# Antibody side chains against a UPF0058 family protein

An arginine in a target loop, held between glutamates and hydrophobic side chains of the starting antibody Fv, marks this site on a UPF0058 family protein from Haloarculaceae. All structures and outcomes here are computed, not measured.

Target: MRKQELIHIHSLLVVTRQHLAEQADIEIPADAFDGYDDSGIGPTAIAERKDAHKAAVHQLLDGFQTTLNTHKKSADALTPSSESVDASPAQSS

Starting Fv: VH: QVQLQESGAEVMKPGASVKISCKATGYTFTDNEMEWVKQRPGHGLEWIGEIDPEYGETYYNEKFKGKATFTADTSSNTAYMQLSSLTSEDSAVYYCARVEYLVMYWGQGTTLTVSS VL: DIELTQSPATLSVTPGDSVSLSCRASQSVNRILHWYQQKSHESPRLLIKYAKTLESGIPSRFSGSGSGTDFTLSINSVETEDFGMYFCQQMYFYPPTFGGGTKLEIK

Predicted complex (target, then binder):
């Protein structure tokens, strides 16, 4: 993947995160995107290494995975007719 | 296991050229940039430059432009660095390193000795 | 280029001592600062990545701290295998640059 293509993906994931945060039925865990936010590498960092944008994209994907796993767990906990095992912590690999 | 295997030690005369190889195994060769680093006693570690093996794109430290030339062979998963017009200042250990998420993972190094 | 200034240049200690090694950047590199150990005739070995994250397989007596311009590598209870050179390295700006190193030696 060329650097400019990767920057475009990076930008789209940032916008997607913004839209996800606006959804009333989705709660983003407080630390889900800490890896990304702490990096200081945004999509406008075009002078940075290609690998820097690759790392940023992976951090964003980890944050989305954590959010979706947490959302699925909350939805499962609202299932009316069965006792659930304790909800597993949200995880990102 | 990810491994970077560099070519063996070289002894060269001034004015010659040398080509150091770095064979990559255990990952997709075109997924990561390959870095080259020089180490001399008293001069520390110096970044020479990098190659993106997917497209053959190169970046050189200004100090090494005209000295070093990078190539990559995706059929053999091998990166190469050629050093030209050798002088005694080129005597050093040369490392290749792959970059993964802004972290360098190093080969074993190639010792180059340039003497008359 | 970003200068990384390591101090002290040499640190003489007895096994069991705890030590701290300093790395200062000439401008902020955020957390994109790594620590390597290098023993004689060996390639650099990654210890700490992203200022604070311990690399898999590295003993927990190693730890890292800092962000921006001031970084510290700490070794709690130095062991005989820990003697050697320690380098910091930034990957935030082109060109990547290395500190001059701290030599950890037996007293």
């Amino acid at each position: 993947m060329r650097k400019q293509e990767l920057i475009h993906i990076h930008s789209l994931l940032v916008v997607t995160r913004q839209h996800l945060a606006e959804q009333a039925d989705i709660e983003i865990p407080a630390d889900a995107f800490d890896g990304y936010d702490d990096s200081g590498i945004g999509p406008t960092a075009i002078a940075e290494r290609k690998d820097a944008h690759k790392a940023a994209v992976h951090q964003l994907l980890d944050g989305f995975q954590t959010t979706l796993n947490t959302h699925k767990k909350s939805a499962d906990a609202l299932t009316p007719s069965s006792e659930s095992v304790d909800a597993s912590p949200a995880q990102s690999s | 296991q990810v491994q970077l295997q560099e070519s063996g030690a070289e002894v060269m005369k001034p004015g010659a050229s040398v080509k150091i190889s770095c064979k990559a195994t255990g990952y997709t060769f075109t997924d990561n940039e390959m870095e080259w680093v020089k180490q001399r006693p008293g001069h520390g570690l110096e970044w020479i430059g990098e190659i993106d093996p997917e497209y053959g794109e190169t970046y050189y430290n200004e100090k090494f432009k005209g000295k070093a030339t990078f190539t990559a062979d995706t059929s053999s998963n091998t990166a190469y660095m050629q050093l030209s017009s050798l002088t005694s200042e080129d005597s050093a250990v040369y490392y290749c390193a792959r970059v993964e998420y802004l972290v360098m993972y190093w080969g074993q190094g190639t010792t180059l000795t340039v003497s008359s | 280029d970003i200068e990384l200034t390591q101090s002290p240049a040499t640190l003489s200690v007895t096994p069991g001592d705890s030590v701290s090694l300093s790395c200062r950047a000439s401008q902020s590199v955020n957390r994109i600062l790594h620590w390597y150990q290098q023993k004689s005739h060996e390639s650099p070995r990654l210890l700490i990545k992203y200022a604070k994250t311990l690399e898999s397989g590295i003993p927990s007596r190693f730890s890292g701290s800092g962000s921006g311009t001031d970084f510290t590598l700490s070794i709690n209870s130095v062991e005989t295998e820990d003697f050697g050179m320690y380098f910091c390295q930034q990957m935030y700006f082109y060109p990547p640059t290395f500190g001059g190193g701290t030599k950890l030696e037996i007293k």

Numbering is sequential along each chain. HC and LC denote the antibody's heavy and light chains; unprefixed contact partners belong to the target. The starting Fv is the first lead.

## Candidate 1

HC Tyr55→Glu + LC Tyr92→His replaces a CDR-H2 ring lying against Met1 and Arg2, and a CDR-L3 hydrogen bond to Gly40's backbone. The candidate should bind about as avidly as the current lead, which stays. HC Glu55 contacts Arg2 and Lys3's backbone, while LC His92 only grazes the target. Neither tyrosine appears essential.

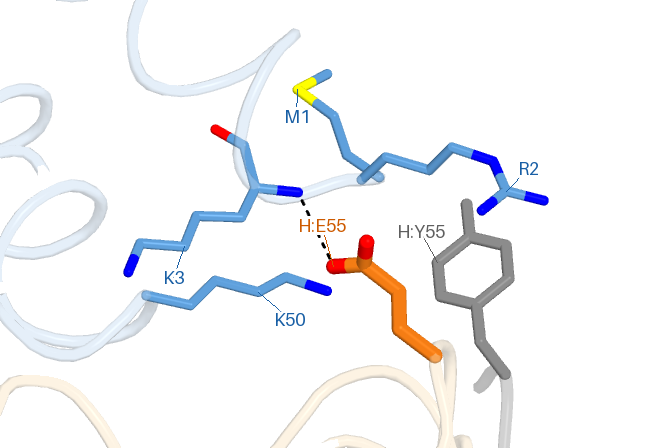
HC Tyr55→Glu near Met1, Arg2 and Lys3, with the old side chain gray, the new orange and target residues blue. Here and below, any dashes link polar atoms that lie close in one sampled model; the text goes by what most predictions agree on, which may be fewer bonds.

## Candidate 2

LC Arg31→Gly removes a CDR-L1 side chain resting on Asp38. The bottom line is poorer predicted binding. No reliable pose emerges; the long, positive side chain probably suits this acidic spot.

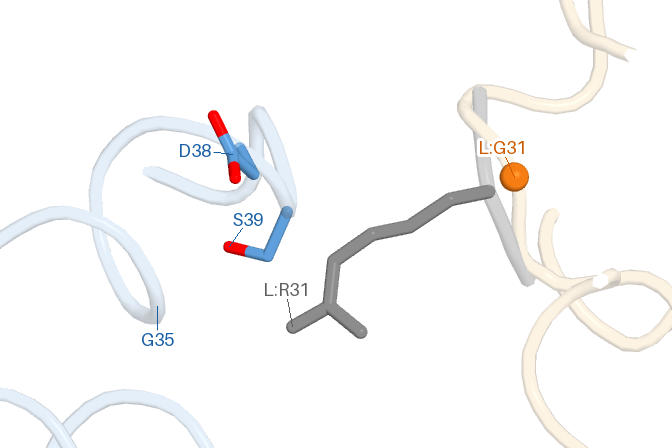
LC Arg31→Gly near Asp38 and Ser39.

## Candidate 3

HC Tyr55→Ala + HC Glu100→Asn alters the Met1/Arg2 contact and a CDR-H3 acid that skims Asp51. The expectation is essentially unchanged binding, and the lead stays. HC Ala55 loses contact and HC Asn100 hydrogen-bonds to Lys54. Other gains and losses, including the broken HC Glu35–Arg49 salt bridge, may cancel.

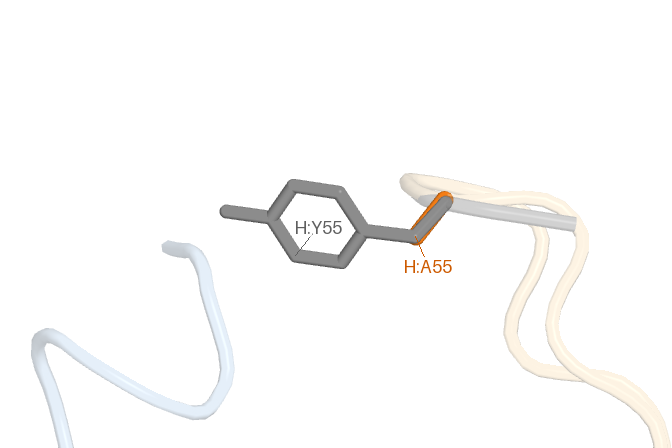
HC Tyr55→Ala, with the old binder overlaid on the new pose and no target residue close enough to draw.

## Candidate 4

HC Tyr55→Lys + HC Leu102→Glu + LC Asn30→Phe + LC Arg31→Lys changes residues contacting Met1/Arg2, Asp51/Ala52, Ser39/Gly40 (faintly) and Asp38, respectively. The predicted binding outlook is strongly negative. The pose is uncertain, but HC Glu102 near Asp51 and HC Lys55 near Arg2 could both introduce repulsion.

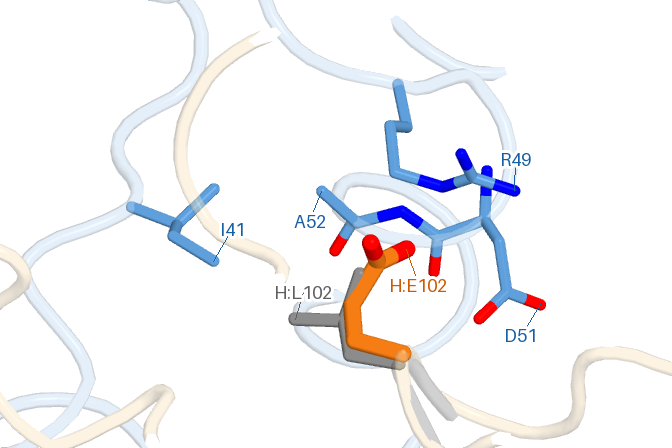
HC Leu102→Glu, overlaid on the earlier pose near Arg49, Asp51 and Ala52.

## Candidate 5

LC Tyr92→Arg replaces the hydrogen-bond partner of Gly40's backbone. The variant shows a large predicted affinity gain and becomes the current lead. Arginine keeps that bond, lies against Ile41 and forms a salt bridge with Glu48. Its long stem and positive tip apparently suit a loop offering hydrophobic surface beside an acid.

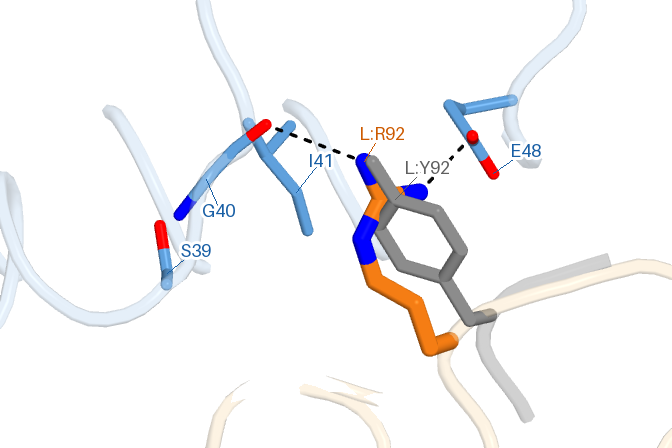
LC Tyr92→Arg with Gly40, Ile41 and Glu48.

## Candidate 6

HC Asp52→Asn + HC Tyr55→Phe + HC Leu102→Ile + LC Tyr94→Trp alters, respectively, the Lys50 salt bridge and contacts with Met1/Arg2, the Arg49–Ala55 stretch and Arg49. This candidate should bind far less avidly than the current lead. No dependable pose results. Lost charge pairing or altered packing could be responsible, but neither is isolated.

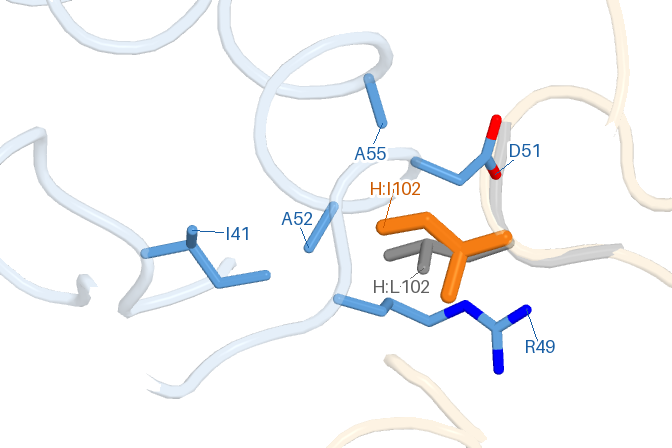
HC Leu102→Ile, overlaid on the earlier pose near Arg49, Asp51, Ala52 and Ala55.

## Candidate 7

HC Glu100→Arg + LC Phe93→Gly replaces residues that merely brush Asp51 and Glu48, respectively. The net result is improved predicted binding, and both changes carry forward. HC Arg100 still only brushes Asp51, and LC Gly93 makes no stable contact. Contacts leave the gain unexplained; charge reversal near Asp51 or greater loop flexibility might contribute.

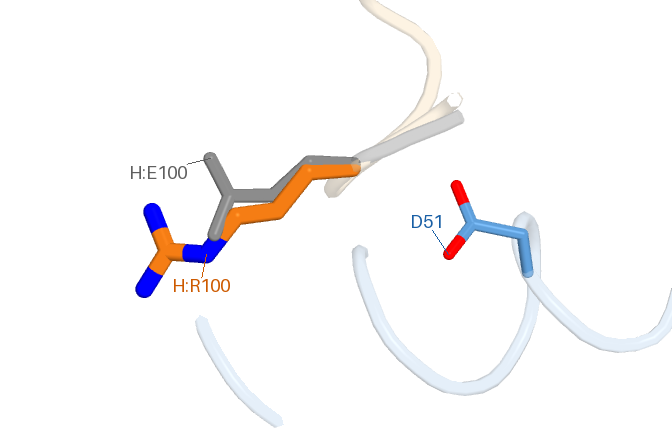
HC Glu100→Arg near Asp51.

## Candidate 8

LC Lys52→Arg changes a CDR-L2 residue without persistent target contact. Binding is expected to remain about the same, so the lead stays. Arginine also makes no lasting contact, and the loss of LC Asn30's hydrogen bond to Asp38's backbone seems tolerated.

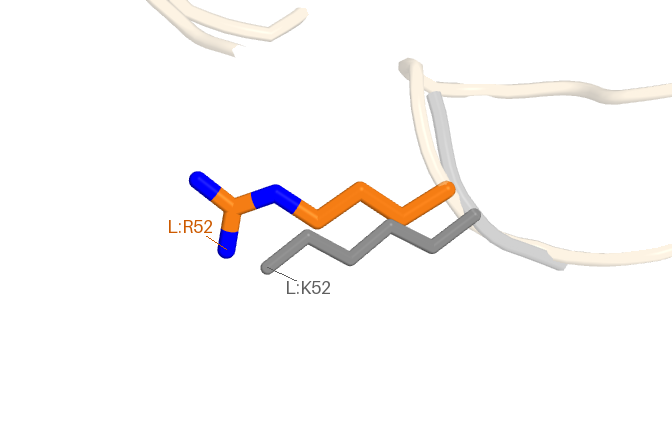
LC Lys52→Arg, with no target residue close enough to draw.

## Candidate 9

HC Glu35→Asp + HC Val99→Asp alters a salt bridge to Arg49 and packing against Asp51. The modelled outlook for binding is sharply negative. The shorter HC Asp35 loses Arg49, and HC Asp99 puts negative charge beside Asp51. Repulsion is the likelier cause, since candidate 3 tolerates losing that bridge.

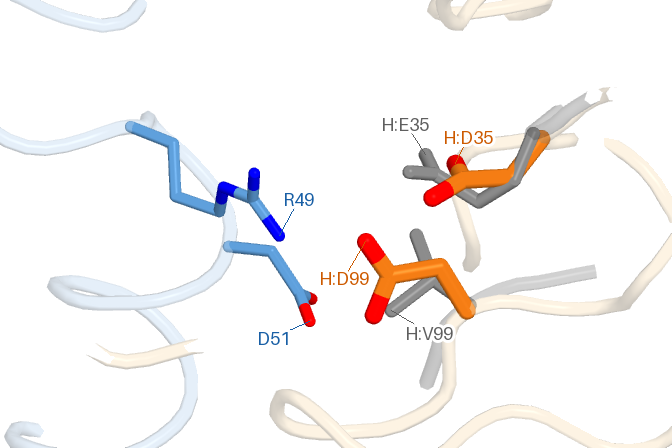
HC Glu35→Asp + HC Val99→Asp with Arg49 and Asp51.

## Candidate 10

LC Tyr94→Val replaces a ring lying against Arg49. Predicted affinity is near parity, leaving the lead in place. Valine scarcely reaches Arg49, suggesting that the ring contributes little.

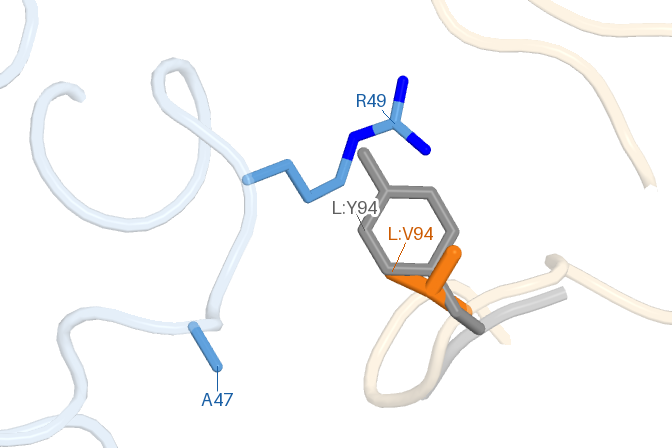
LC Tyr94→Val near Ala47 and Arg49.

## Candidate 11

LC Arg92→Lys changes the residue that now bonds to the Ser39 and Gly40 backbone, contacts Ile41 and pairs with Glu48. The candidate should bind about as avidly as the current lead, which is retained. Lysine keeps only the Ile41 contact, so a long, positive side chain may matter more than particular bonds.

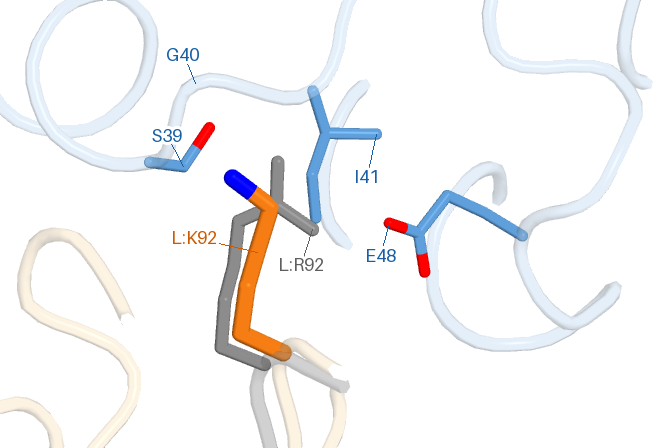
LC Arg92→Lys with Ser39, Gly40, Ile41 and Glu48.

## Candidate 12

HC Asp31→Glu + HC Asn32→Ser + LC Tyr50→Leu + LC Arg92→Gly affects, respectively, a backbone bond to Lys54, a noncontacting position, light contact with Ala55/Gln59 and the Ile41/Glu48 contacts. The upshot is poorer predicted binding. The Lys54 bond survives, but LC Leu50 loses contact and LC Gly92 only skims Glu48. Removing the arginine is the most plausible cause, though not isolated.

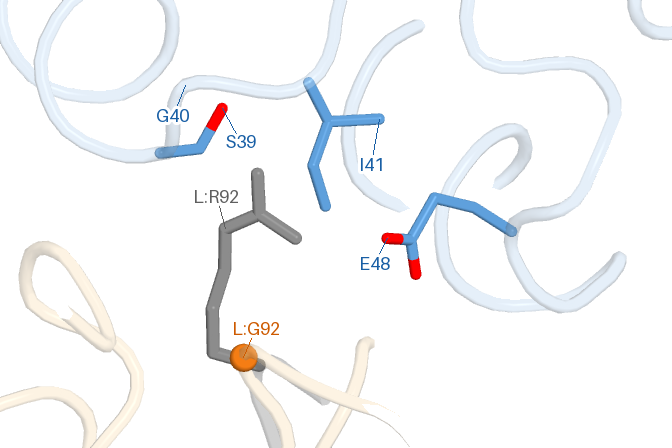
LC Arg92→Gly near Gly40, Ile41 and Glu48.

## Candidate 13

HC Tyr55→Ser + LC Asn30→Ala + LC Tyr50→Gln + LC Arg92→Tyr replaces residues touching Met1/Arg2, Asp38/Ser39, Ala55/Gln59 (lightly) and the Ser39–Glu48 region, respectively. The expectation is much weaker binding. HC Ser55 and LC Gln50 lose contact, LC Ala30 retains only Ser39, and LC Tyr92 makes glancing contacts. Reversing candidate 5 probably accounts for much of the loss.

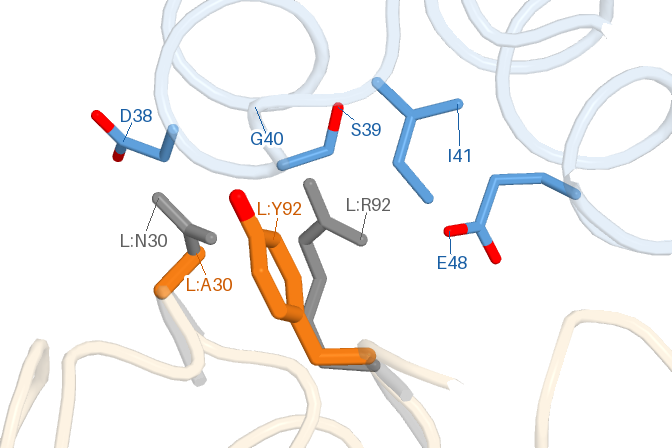
LC Arg92→Tyr + LC Asn30→Ala near Asp38, Ser39, Gly40 and Glu48.

## Candidate 14

HC Glu50→Asp + LC Tyr94→Phe changes two partners of Arg49, one ionic and one packing. The predicted binding outlook is neutral, and the lead stands. LC Phe94 loses contact, but HC Asp50 keeps the salt bridge and HC Glu33 adds another, perhaps preserving the arginine's acidic surroundings.

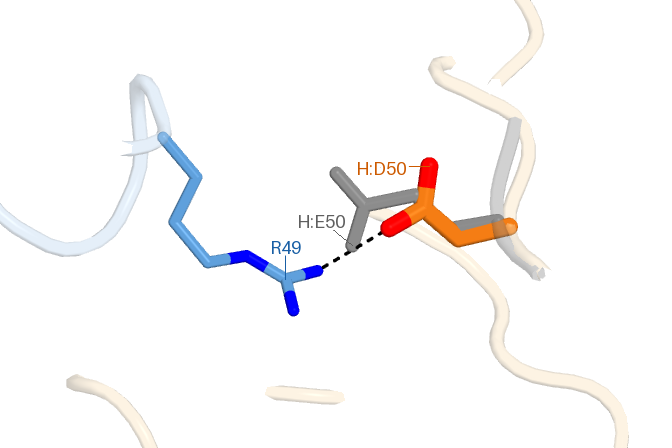
HC Glu50→Asp with Arg49.

## Candidate 15

HC Leu102→Trp + LC Arg31→Lys + LC Ile32→Leu + LC Tyr94→Phe alters contacts with Arg49–Ala55, Asp38, Ser39 and Arg49, respectively. The variant shows a large predicted affinity loss. LC Lys31 keeps a salt bridge to Asp38, but LC Leu32 loosens from Ser39 and LC Phe94 disengages. HC Trp102 trades packing on Arg49 and Asp51 for Ile41, suggesting that it is too bulky for leucine's place.

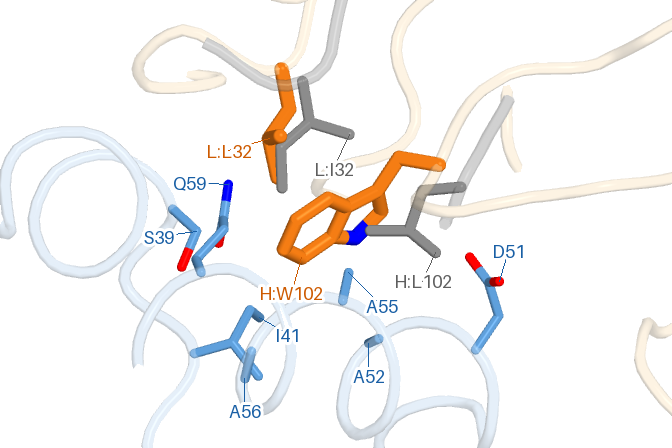
HC Leu102→Trp + LC Ile32→Leu near Ser39, Ile41, Asp51, Ala52 and Ala55.

## Candidate 16

HC Tyr55→Phe + HC Arg100→Lys + HC Tyr101→Arg + LC Ile32→Phe replaces residues touching Met1/Arg2, Asp51 (faintly), the Asp51–His58 helix face and Ser39, respectively. It should bind much less avidly than the current lead. Both phenylalanines pack and HC Lys100 remains marginal, while LC Arg31 loses Asp38. HC Arg101 forfeits the backbone bond to Asp51 and the helix packing, a likely cost beside the like-charged Lys54.

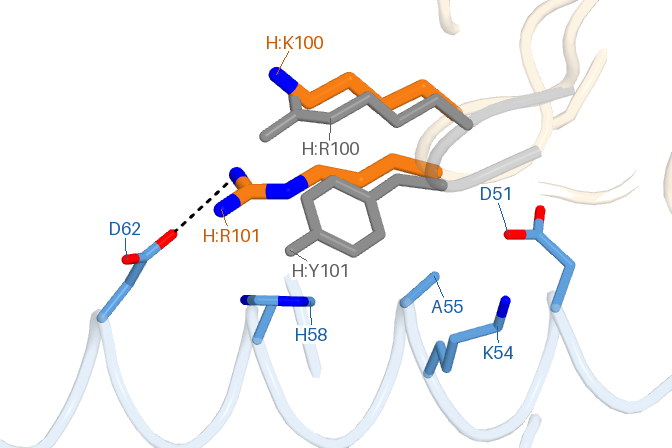
HC Tyr101→Arg + HC Arg100→Lys near Asp51, Lys54, Ala55 and His58.

## Candidate 17

HC Val99→Leu + LC Lys52→Arg + LC Tyr94→Arg + LC Pro95→Val changes packing on Asp51 (HC 99) and Arg49 (LC 94), plus two noncontacting positions. The bottom line is improved predicted binding, and all four changes are kept. HC Leu99 still rests on Asp51, and LC Arg52 and Val95 remain out of contact. LC Arg94 packs against Arg49 and bonds to it through its own backbone, despite their like charges; HC Glu35 loses its salt bridge. A reshaped CDR-L3 may help, but no single change can be credited.

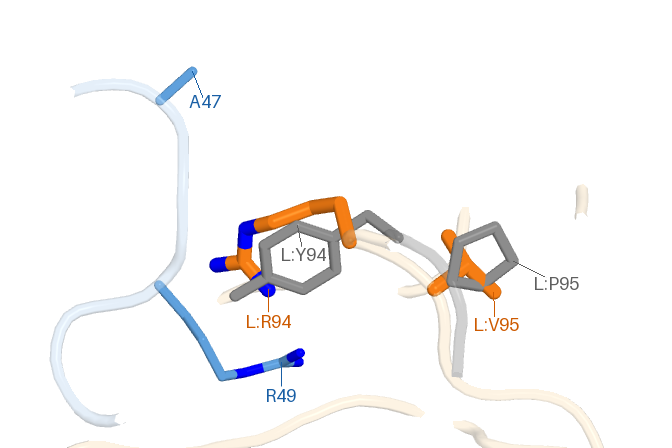
LC Tyr94→Arg + LC Pro95→Val near Ala47 and Arg49.

## What the predictions favor

Candidate 17, which includes the changes from candidates 5 and 7, is best overall. It has a confidently modelled interface and far stronger predicted binding than the starting Fv.

Final Fv: VH: QVQLQESGAEVMKPGASVKISCKATGYTFTDNEMEWVKQRPGHGLEWIGEIDPEYGETYYNEKFKGKATFTADTSSNTAYMQLSSLTSEDSAVYYCARLRYLVMYWGQGTTLTVSS VL: DIELTQSPATLSVTPGDSVSLSCRASQSVNRILHWYQQKSHESPRLLIKYARTLESGIPSRFSGSGSGTDFTLSINSVETEDFGMYFCQQMRGRVPTFGGGTKLEIK

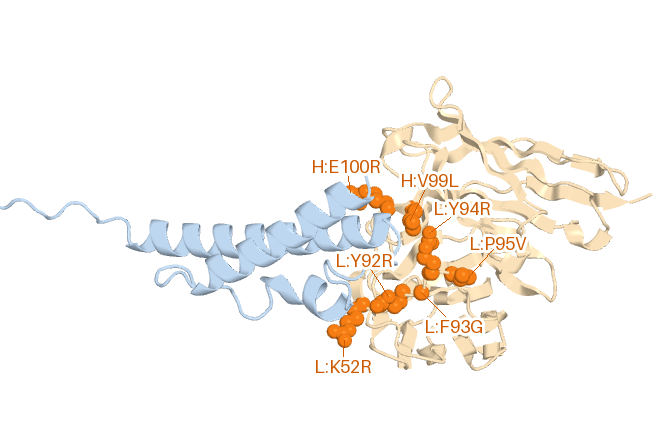
The final complex, with the target pale blue, the binder pale orange and changed side chains as orange spheres.

The predictions most clearly favor a long, positive side chain at LC 92, beside Ile41 and Glu48, and a side chain that reaches Asp38 from LC 31, where the lead has arginine. Against the target helix, they favor aromatic HC Tyr101 and medium-sized hydrophobic residues at HC 99 and 102, although this evidence comes from combined changes. Acids at HC 50, 52, 54 and 57 complement Arg49, Lys50 and Arg2 in the final model. HC 55 and LC 94 are more permissive.

The predictions argue against glycine at LC 31, losing the positive charge at LC 92, placing acids beside Asp51, and replacing HC Tyr101 or Leu102.